Binder mutations against a DUF35 domain-containing protein

Target, DUF35 domain-containing protein: MITEEVKFPRVFDCGIQFSEHKFPPKEYKTGKQDIILPFNWALGQTWTRFFDGLKEEKIFGTRCNKCNKLLVPARSFCPACYKDMEEEEWVEVAQVGTVDTWCLVNYSYYNQVKESPYIIAQIQLDNTDCSITHFIGGFDLSDPDTVSKKMEAVARVKAVWSKKKNADIYDIACFEPVE

Starting minibinder: GPQEIVEQVKKSAKTKRDRAKLIAWAETGDPQAALIVDDILDEYVDFDEIEDVEVYPEGDNTLALEHKGRLFELTKR

Structure prediction before any mutation:
């Protein structure tokens, strides 16, 4: 399964500026003609399999058999070795890890998926070679000073699964501190 | 607003890849933007050479992702 349409509207603009931001021409008038192509994010087989794993409360990565890098989410090819990843290279990763970087979002923005306040974070799952980006929760986020003290004390976080599964990234509701 | 989070992320993210993903999330309000950034970077940028990746707003509801003179644009509607 997986052919579910991603709910957020996406518009693909294919306007590539002549300068490509390498050489911004100060005296040019630059026109950027965008071609807006409405499309859903096409998941392909790799993303579909990864999200189906989330529906089963599993987080999959791929461990490249050449460089041994374990990347999360699972990849269709190893970006370091430029080889395709095969089914044997899919592995289940731990659902616990450490927080690399976090921010408390406390503003209202009309297109937000989740009402503020919420924490966005980079989370290094155990034994992986990259981080995953997701929410931190499980405690009161209303006071920034309390949040800051809490997050400074957090050693590890664990995945908390949504009870309603849609085979998308939100099947992980958030990561929360481990005591 | 999003600009405050962008400045915070620029100071605290451990890698330019993580910075790009967090900026894309902060500007869109949607964690799927971080996954889309990953998808683009895996296809076009060497895993070990992400030193020049930048993400920034470019016009209404559009993010630019730039690496070594290549521009990718993401628009949320």
């Amino acid at each position: 399964m997986i052919t579910e349409e991603v709910k957020f509207p996406r518009v693909f603009d294919c306007g590539i500026q002549f300068s490509e931001h390498k050489f911004p021409p100060k005296e040019y008038k630059t026109g950027k003609q965008d071609i807006i192509l409405p499309f859903n994010w096409a998941l392909g087989q790799t993303w579909t399999r990864f999200f189906d794993g989330l529906k089963e409360e599993k987080i999959f990565g791929t461990r490249c058999n050449k460089c041994n890098k374990l990347l999360v989410p699972a990849r269709s090819f190893c970006p370091a070795c430029y080889k395709d990843m095969e089914e044997e290279e899919w592995v289940e990763v731990a659902q616990v890890g450490t927080v690399d970087t976090w921010c408390l979002v406390n503003y209202s923005y009309y297109n937000q998926v989740k009402e503020s306040p919420y924490i966005i974070a980079q989370i290094q799952l155990d034994n992986t070679d990259c981080s995953i980006t997701h929410f931190i929760g499980g405690f009161d986020l209303s006071d920034p000073d309390t949040v800051s003290k809490k997050m400074e004390a957090v050693a590890r976080v664990k995945a908390v699964w949504s009870k309603k599964k849609n085979a998308d990234i939100y099947d992980i509701a958030c990561f929360e501190p481990v005591e | 607003g999003p600009q405050e989070i962008v400045e915070q992320v620029k100071k605290s993210a451990k890698t330019k890849r993580d910075r790009a993903k967090l900026i894309a999330w902060a500007e869109t309000g949607d964690p799927q933007a971080a996954l889309i950034v990953d998808d683009i970077l895996d296809e076009y940028v060497d895993f070990d050479e992400i030193e020049d990746v930048e993400v920034y707003p470019e016009g209404d509801n559009t993010l630019a992702l730039e690496h070594k003179g290549r521009l990718f644009e993401l628009t949320k509607r």

All structures and outcomes described here are computed predictions, and none has been checked by experiment.

Step 1. G69Y replaces a binder loop glycine that grazes target Lys22. The mutation is predicted to hurt binding, so the starting design remains the running best. The variant cannot be placed reliably on the target; the loop may need glycine's backbone freedom or lack room for a ring.

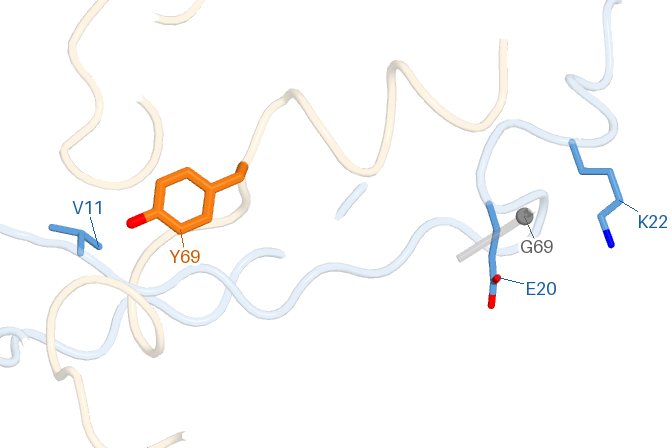
G69Y laid onto the earlier pose, with the old residue in gray, the new side chain in orange and target Val11, Glu20 and Lys22 in blue. In every panel, a dashed line is a polar contact in that particular model; only those that persist from model to model count as bonds in the text.

Step 2. L71E changes a leucine in binder strand 3 that rests against target His21. Predicted binding is about equally strong, and the running best stays. Glutamate still lies against His21, with a hydrogen bond between their backbones, suggesting that this contact does not require a hydrophobic side chain.

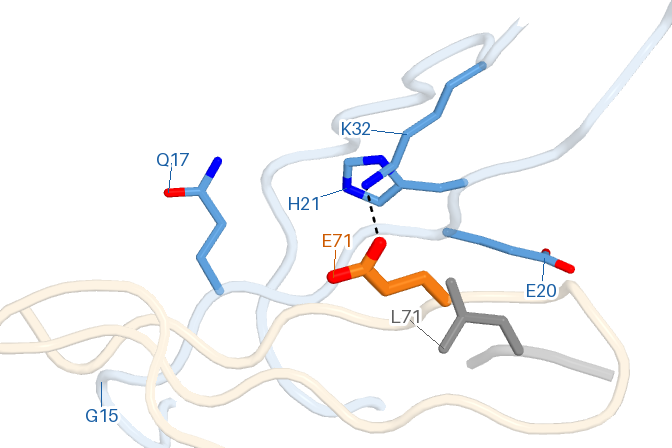
L71E with target Gly15, Gln17, Glu20, His21 and Lys32.

Step 3. F47H alters a phenylalanine in binder helix 4 that contacts target Lys69, Leu71, Pro79 and Ala80. The variant is predicted to perform on par with the running best and is not kept. Histidine retains only Pro79, so the broader packing appears dispensable.

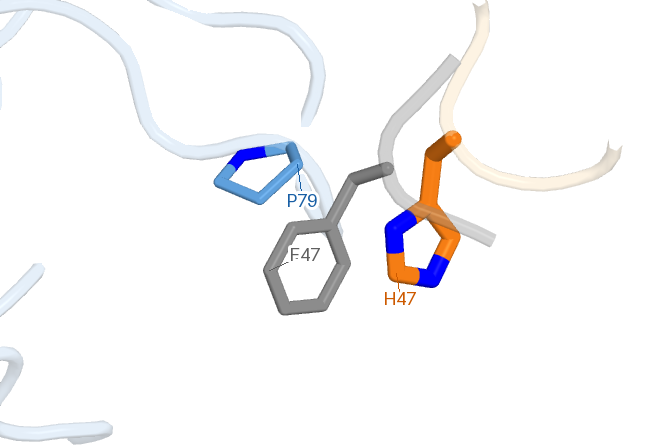
F47H beside target Pro79, with the old binder laid onto the new pose.

Step 4. E43L replaces a glutamate in binder helix 3 that has no lasting target contact. In the model, it seems to hurt binding and is dropped. No dependable bound arrangement emerges. Contacts do not explain the loss, though leucine may be a poor substitute for a solvated charge.

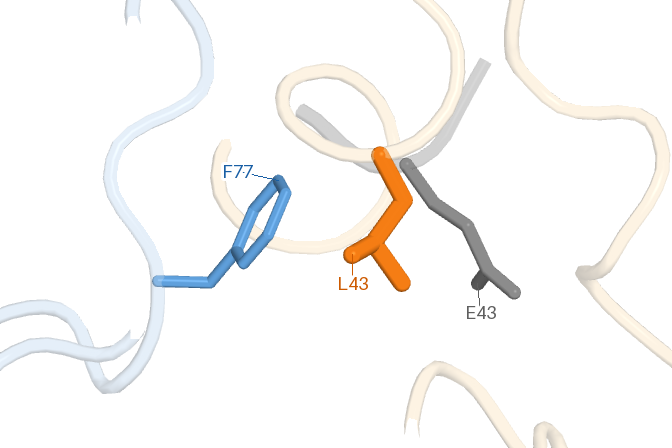
E43L with target Phe77.

Step 5. D18H changes an aspartate in binder helix 2 that contacts target Gln122 and lies near the like-charged Asp100. Expected binding matches that of the running best, which stays. Histidine keeps Gln122, meets Asp100 and hydrogen-bonds to target Thr101. Any relief of repulsion may be offset elsewhere, as binder Ile5 loses target Cys103.

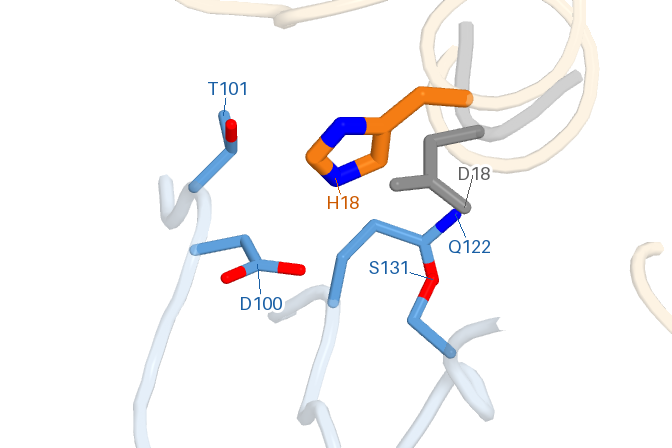
D18H with target Asp100, Thr101, Gln122 and Ser131.

Step 6. K76I replaces a lysine in binder strand 3 that hydrogen-bonds to the backbone of target Asn111. The modelled variant performs about as well as the running best and is set aside. Isoleucine finds no consistent partner, which suggests that the hydrogen bond contributes little.

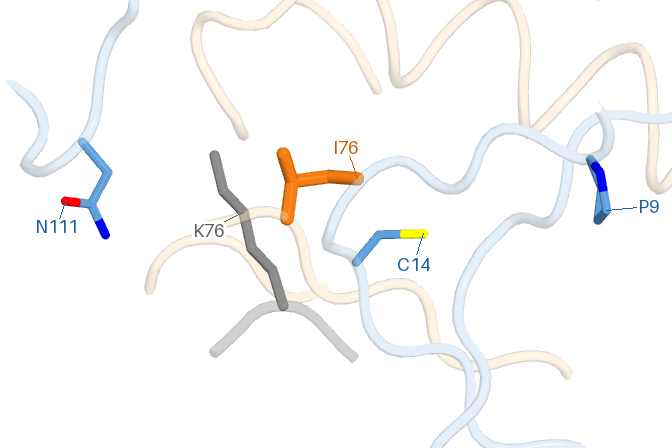
K76I with target Pro9, Cys14 and Asn111.

Step 7. L35V shortens a leucine in binder helix 3 that nestles among target Trp41, Trp47, Phe51 and Ile169. The mutation is predicted to impair binding, and leucine stays. The variant's placement is uncertain. Valine probably reaches less far into this hydrophobic pocket, and its β-branching suits a helix less well.

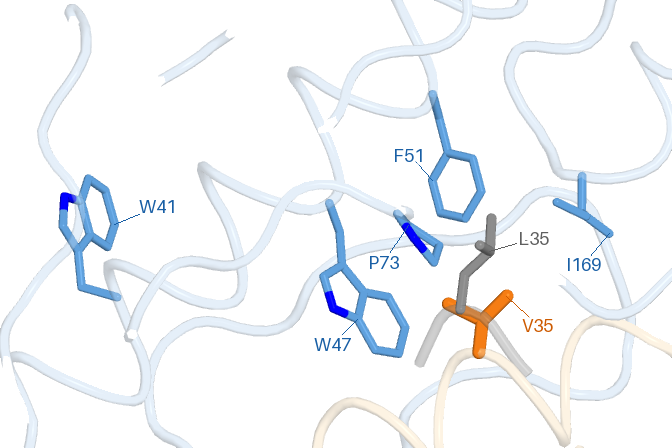
L35V with target Trp41, Trp47, Phe51, Pro73 and Ile169.

Step 8. T75R changes a threonine in binder strand 3 with no persistent target contact. It leaves the binder about equally potent in the prediction and is not retained. The new arginine hydrogen-bonds to target Gln17, while binder Asp46 loses its bond to target Tyr82, so gains and losses may cancel.

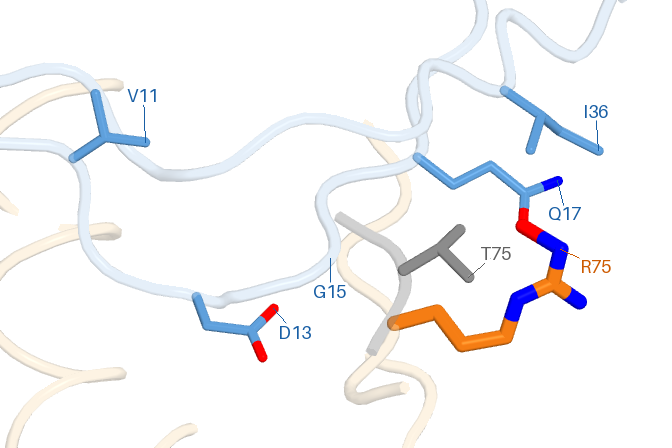
T75R with target Val11, Asp13, Gly15, Gln17 and Ile36.

Step 9. D39S replaces an aspartate in binder helix 3 that hydrogen-bonds to target Trp47. Computed performance is level with the running best, which is unchanged. Serine sits against Trp47 without that bond, implying that neither the bond nor the charge is essential.

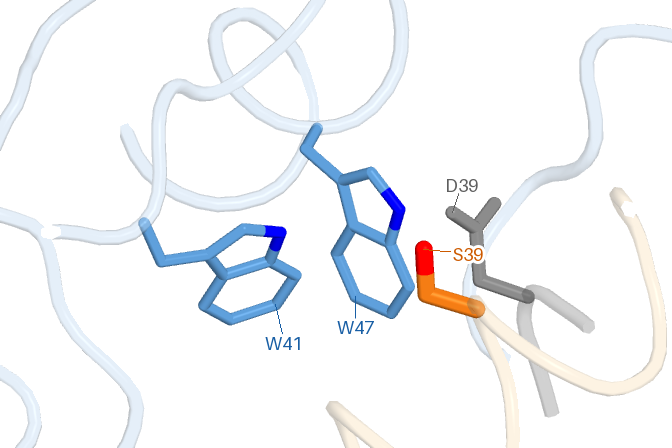
D39S with target Trp41 and Trp47.

Step 10. R19Q neutralizes an arginine in binder helix 2 that has no stable target contact. The mutation is predicted to help binding and joins the running best. Glutamine also lacks a partner, but binder Arg77 gains a salt bridge to target Asp13 and binder Phe47 a backbone hydrogen bond to target Tyr82, while some other contacts lapse. The benefit is presumably indirect.

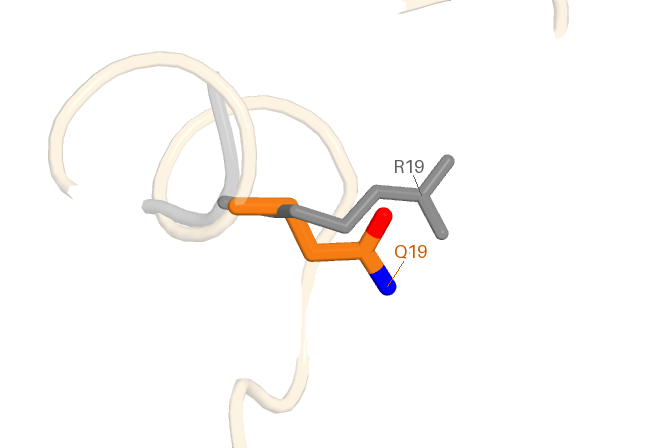
R19Q, with no target residue near enough to draw.

Step 11. D42R reverses the charge of an aspartate in binder helix 3 that forms a salt bridge with target Arg75 and touches Phe77. It is expected to make binding weaker than in the running best and is rejected. The new arginine only brushes target Arg75 and Pro79, the binder shifts, and its Phe47 loses target Ala80 and Tyr82. Repulsion between the arginines is the likely cause.

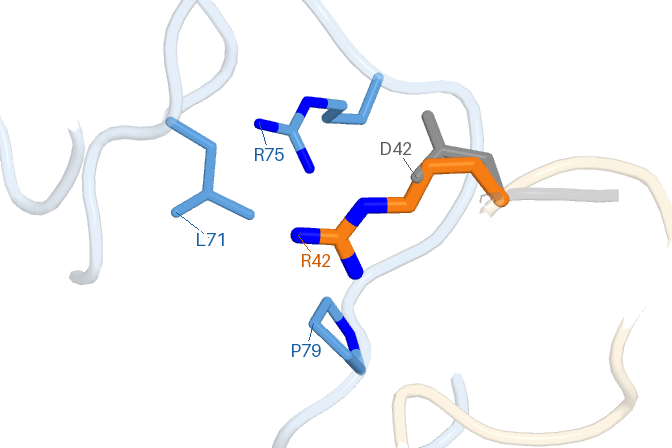
D42R with target Leu71, Arg75 and Pro79, the old binder laid onto the new pose.

Step 12. K21L replaces a lysine in binder helix 2 that hydrogen-bonds to the backbone of target Ser131. The variant is predicted to perform far worse than the running best and is discarded. No well-defined complex results. Leucine's side chain cannot donate a hydrogen bond, so a key polar anchor is probably lost.

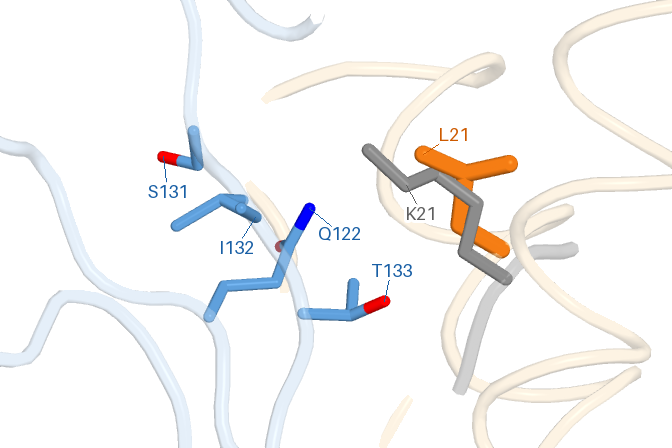
K21L with target Gln122, Ser131, Ile132 and Thr133.

Step 13. D38Y changes an aspartate in binder helix 3 that, in the running best, forms a salt bridge with target Arg75. Modelled binding suffers greatly, and aspartate stays. The model cannot settle on a binding position. Lost charge pairing, added bulk or both could be responsible.

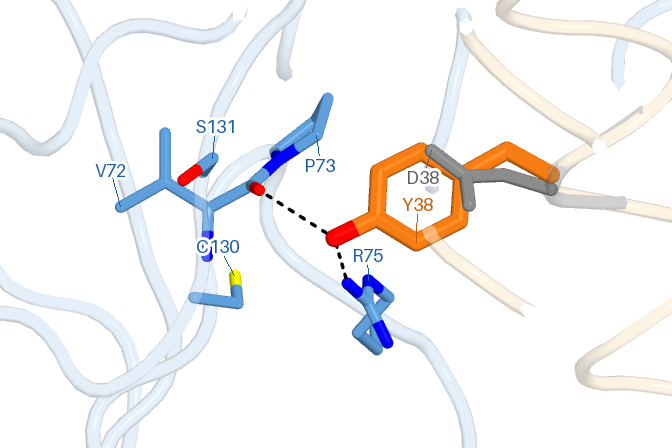
D38Y with target Val72, Pro73, Arg75, Cys130 and Ser131.

Step 14. I5L alters an isoleucine in binder helix 1 that leans on target Cys103 and Tyr107. Predicted potency is similar to that of the running best, so isoleucine remains. Leucine contacts target Cys103 and Val105, suggesting that this patch accepts either aliphatic shape.

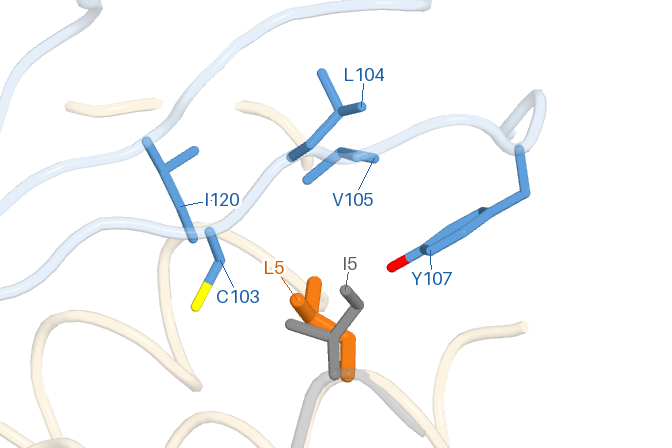
I5L with target Cys103, Leu104, Val105, Tyr107 and Ile120.

Step 15. V9D replaces a valine in binder helix 1 that lightly touches target Cys103. The variant performs worse than the running best in the prediction and is not kept. Aspartate contacts target Thr101 and hydrogen-bonds to Trp102, while binder Glu4 and Val6 form backbone bonds with target Asn106 and Leu104. However, binder Pro2 loses target Tyr107, and binder Leu22 loses target Thr101 and Gln122. The charge may rearrange helix 1 at the expense of existing packing.

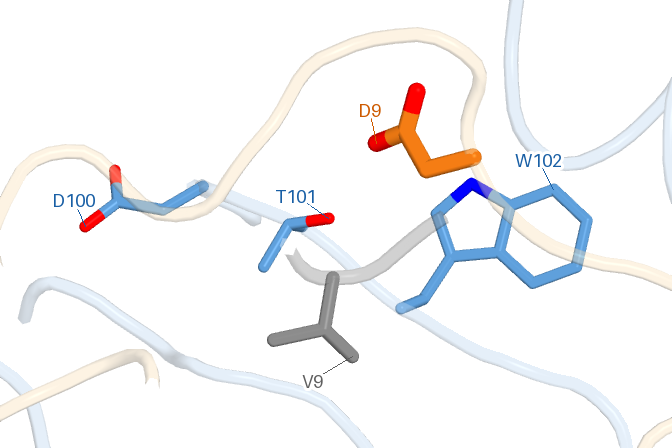
V9D with target Asp100, Thr101 and Trp102, the old binder laid onto the new pose.

Step 16. E27V changes a glutamate in binder helix 2 that just reaches target Tyr109. The mutation is predicted to help binding greatly and is carried forward alongside R19Q. Valine's contact with Tyr109 is equally marginal, so contacts do not account for the gain. Removing the charge may benefit the binder's own structure.

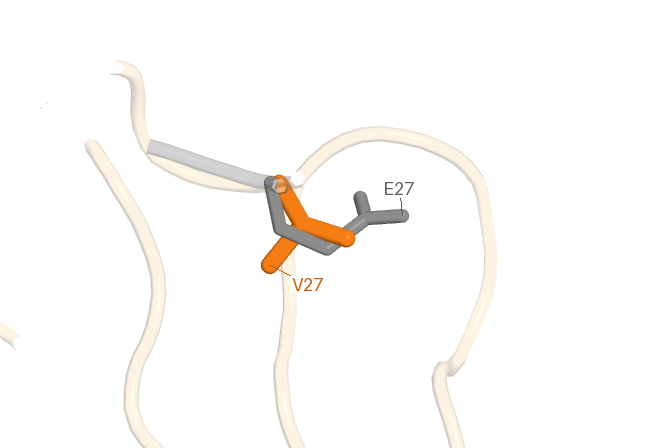
E27V, with no target residue within drawing range.

Step 17. Q32M replaces a glutamine in binder helix 3 that lies against target Trp41 and Tyr170. It is expected to render the binder more potent, and the variant becomes the running best. Methionine instead contacts target Cys14 and Phe51. Its flexible, nonpolar side chain probably suits this hydrophobic region better than an amide does.

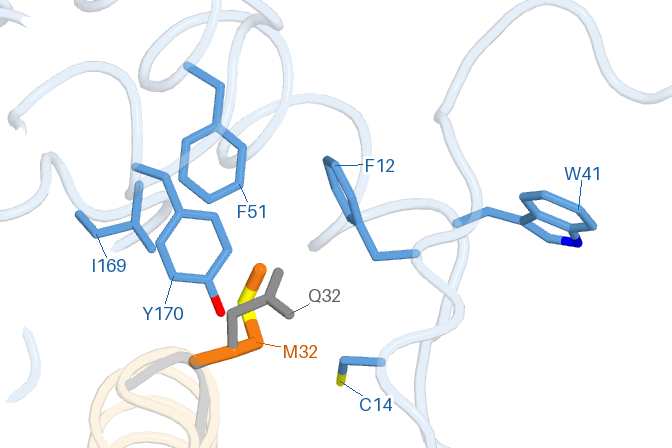
Q32M with target Phe12, Cys14, Trp41, Phe51, Ile169 and Tyr170.

The best design in the series combines R19Q, E27V and Q32M. It ranks far above the start in predicted binding, and its interface is modelled with confidence.

Final minibinder: GPQEIVEQVKKSAKTKRDQAKLIAWAVTGDPMAALIVDDILDEYVDFDEIEDVEVYPEGDNTLALEHKGRLFELTKR

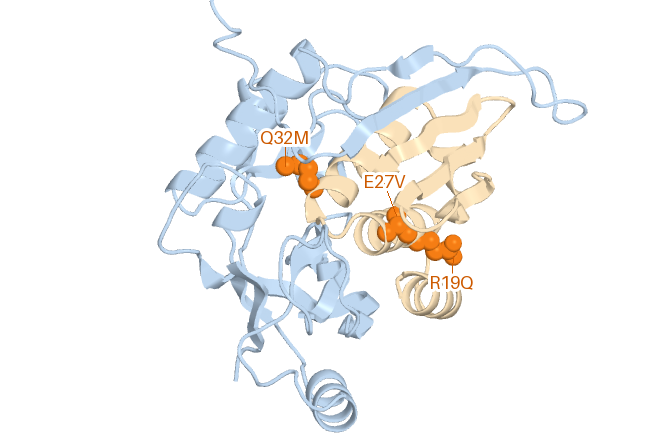
The whole final complex, with the target in pale blue, the binder in pale orange and the side chains that differ from the start as orange spheres.

For this target, the predictions favor hydrophobic packing supported by a few polar anchors. In binder helix 3, they prefer leucine to valine at position 35 and methionine to glutamine at 32, both beside target Phe51. Binder Leu22, Trp25 and Pro31 cover the surface around target Ile120 and Phe135, although no step varies them. The favored polar residues are binder Lys21, bonding to the backbone of target Ser131, and the acidic binder Asp38 and Asp42, both paired with target Arg75.

Where direct contact is slight or through the backbone, the predictions favor Val9, Gln19, Val27, Glu43 and Gly69 in the binder over the alternatives tried. Binder positions 5, 18, 39, 47, 71, 75 and 76 each tolerate the one substitution examined, without gain. The models argue against facing target Arg75 with a positive charge or a bulky neutral ring in place of an acid, making position 21 nonpolar, or shortening the side chain at 35.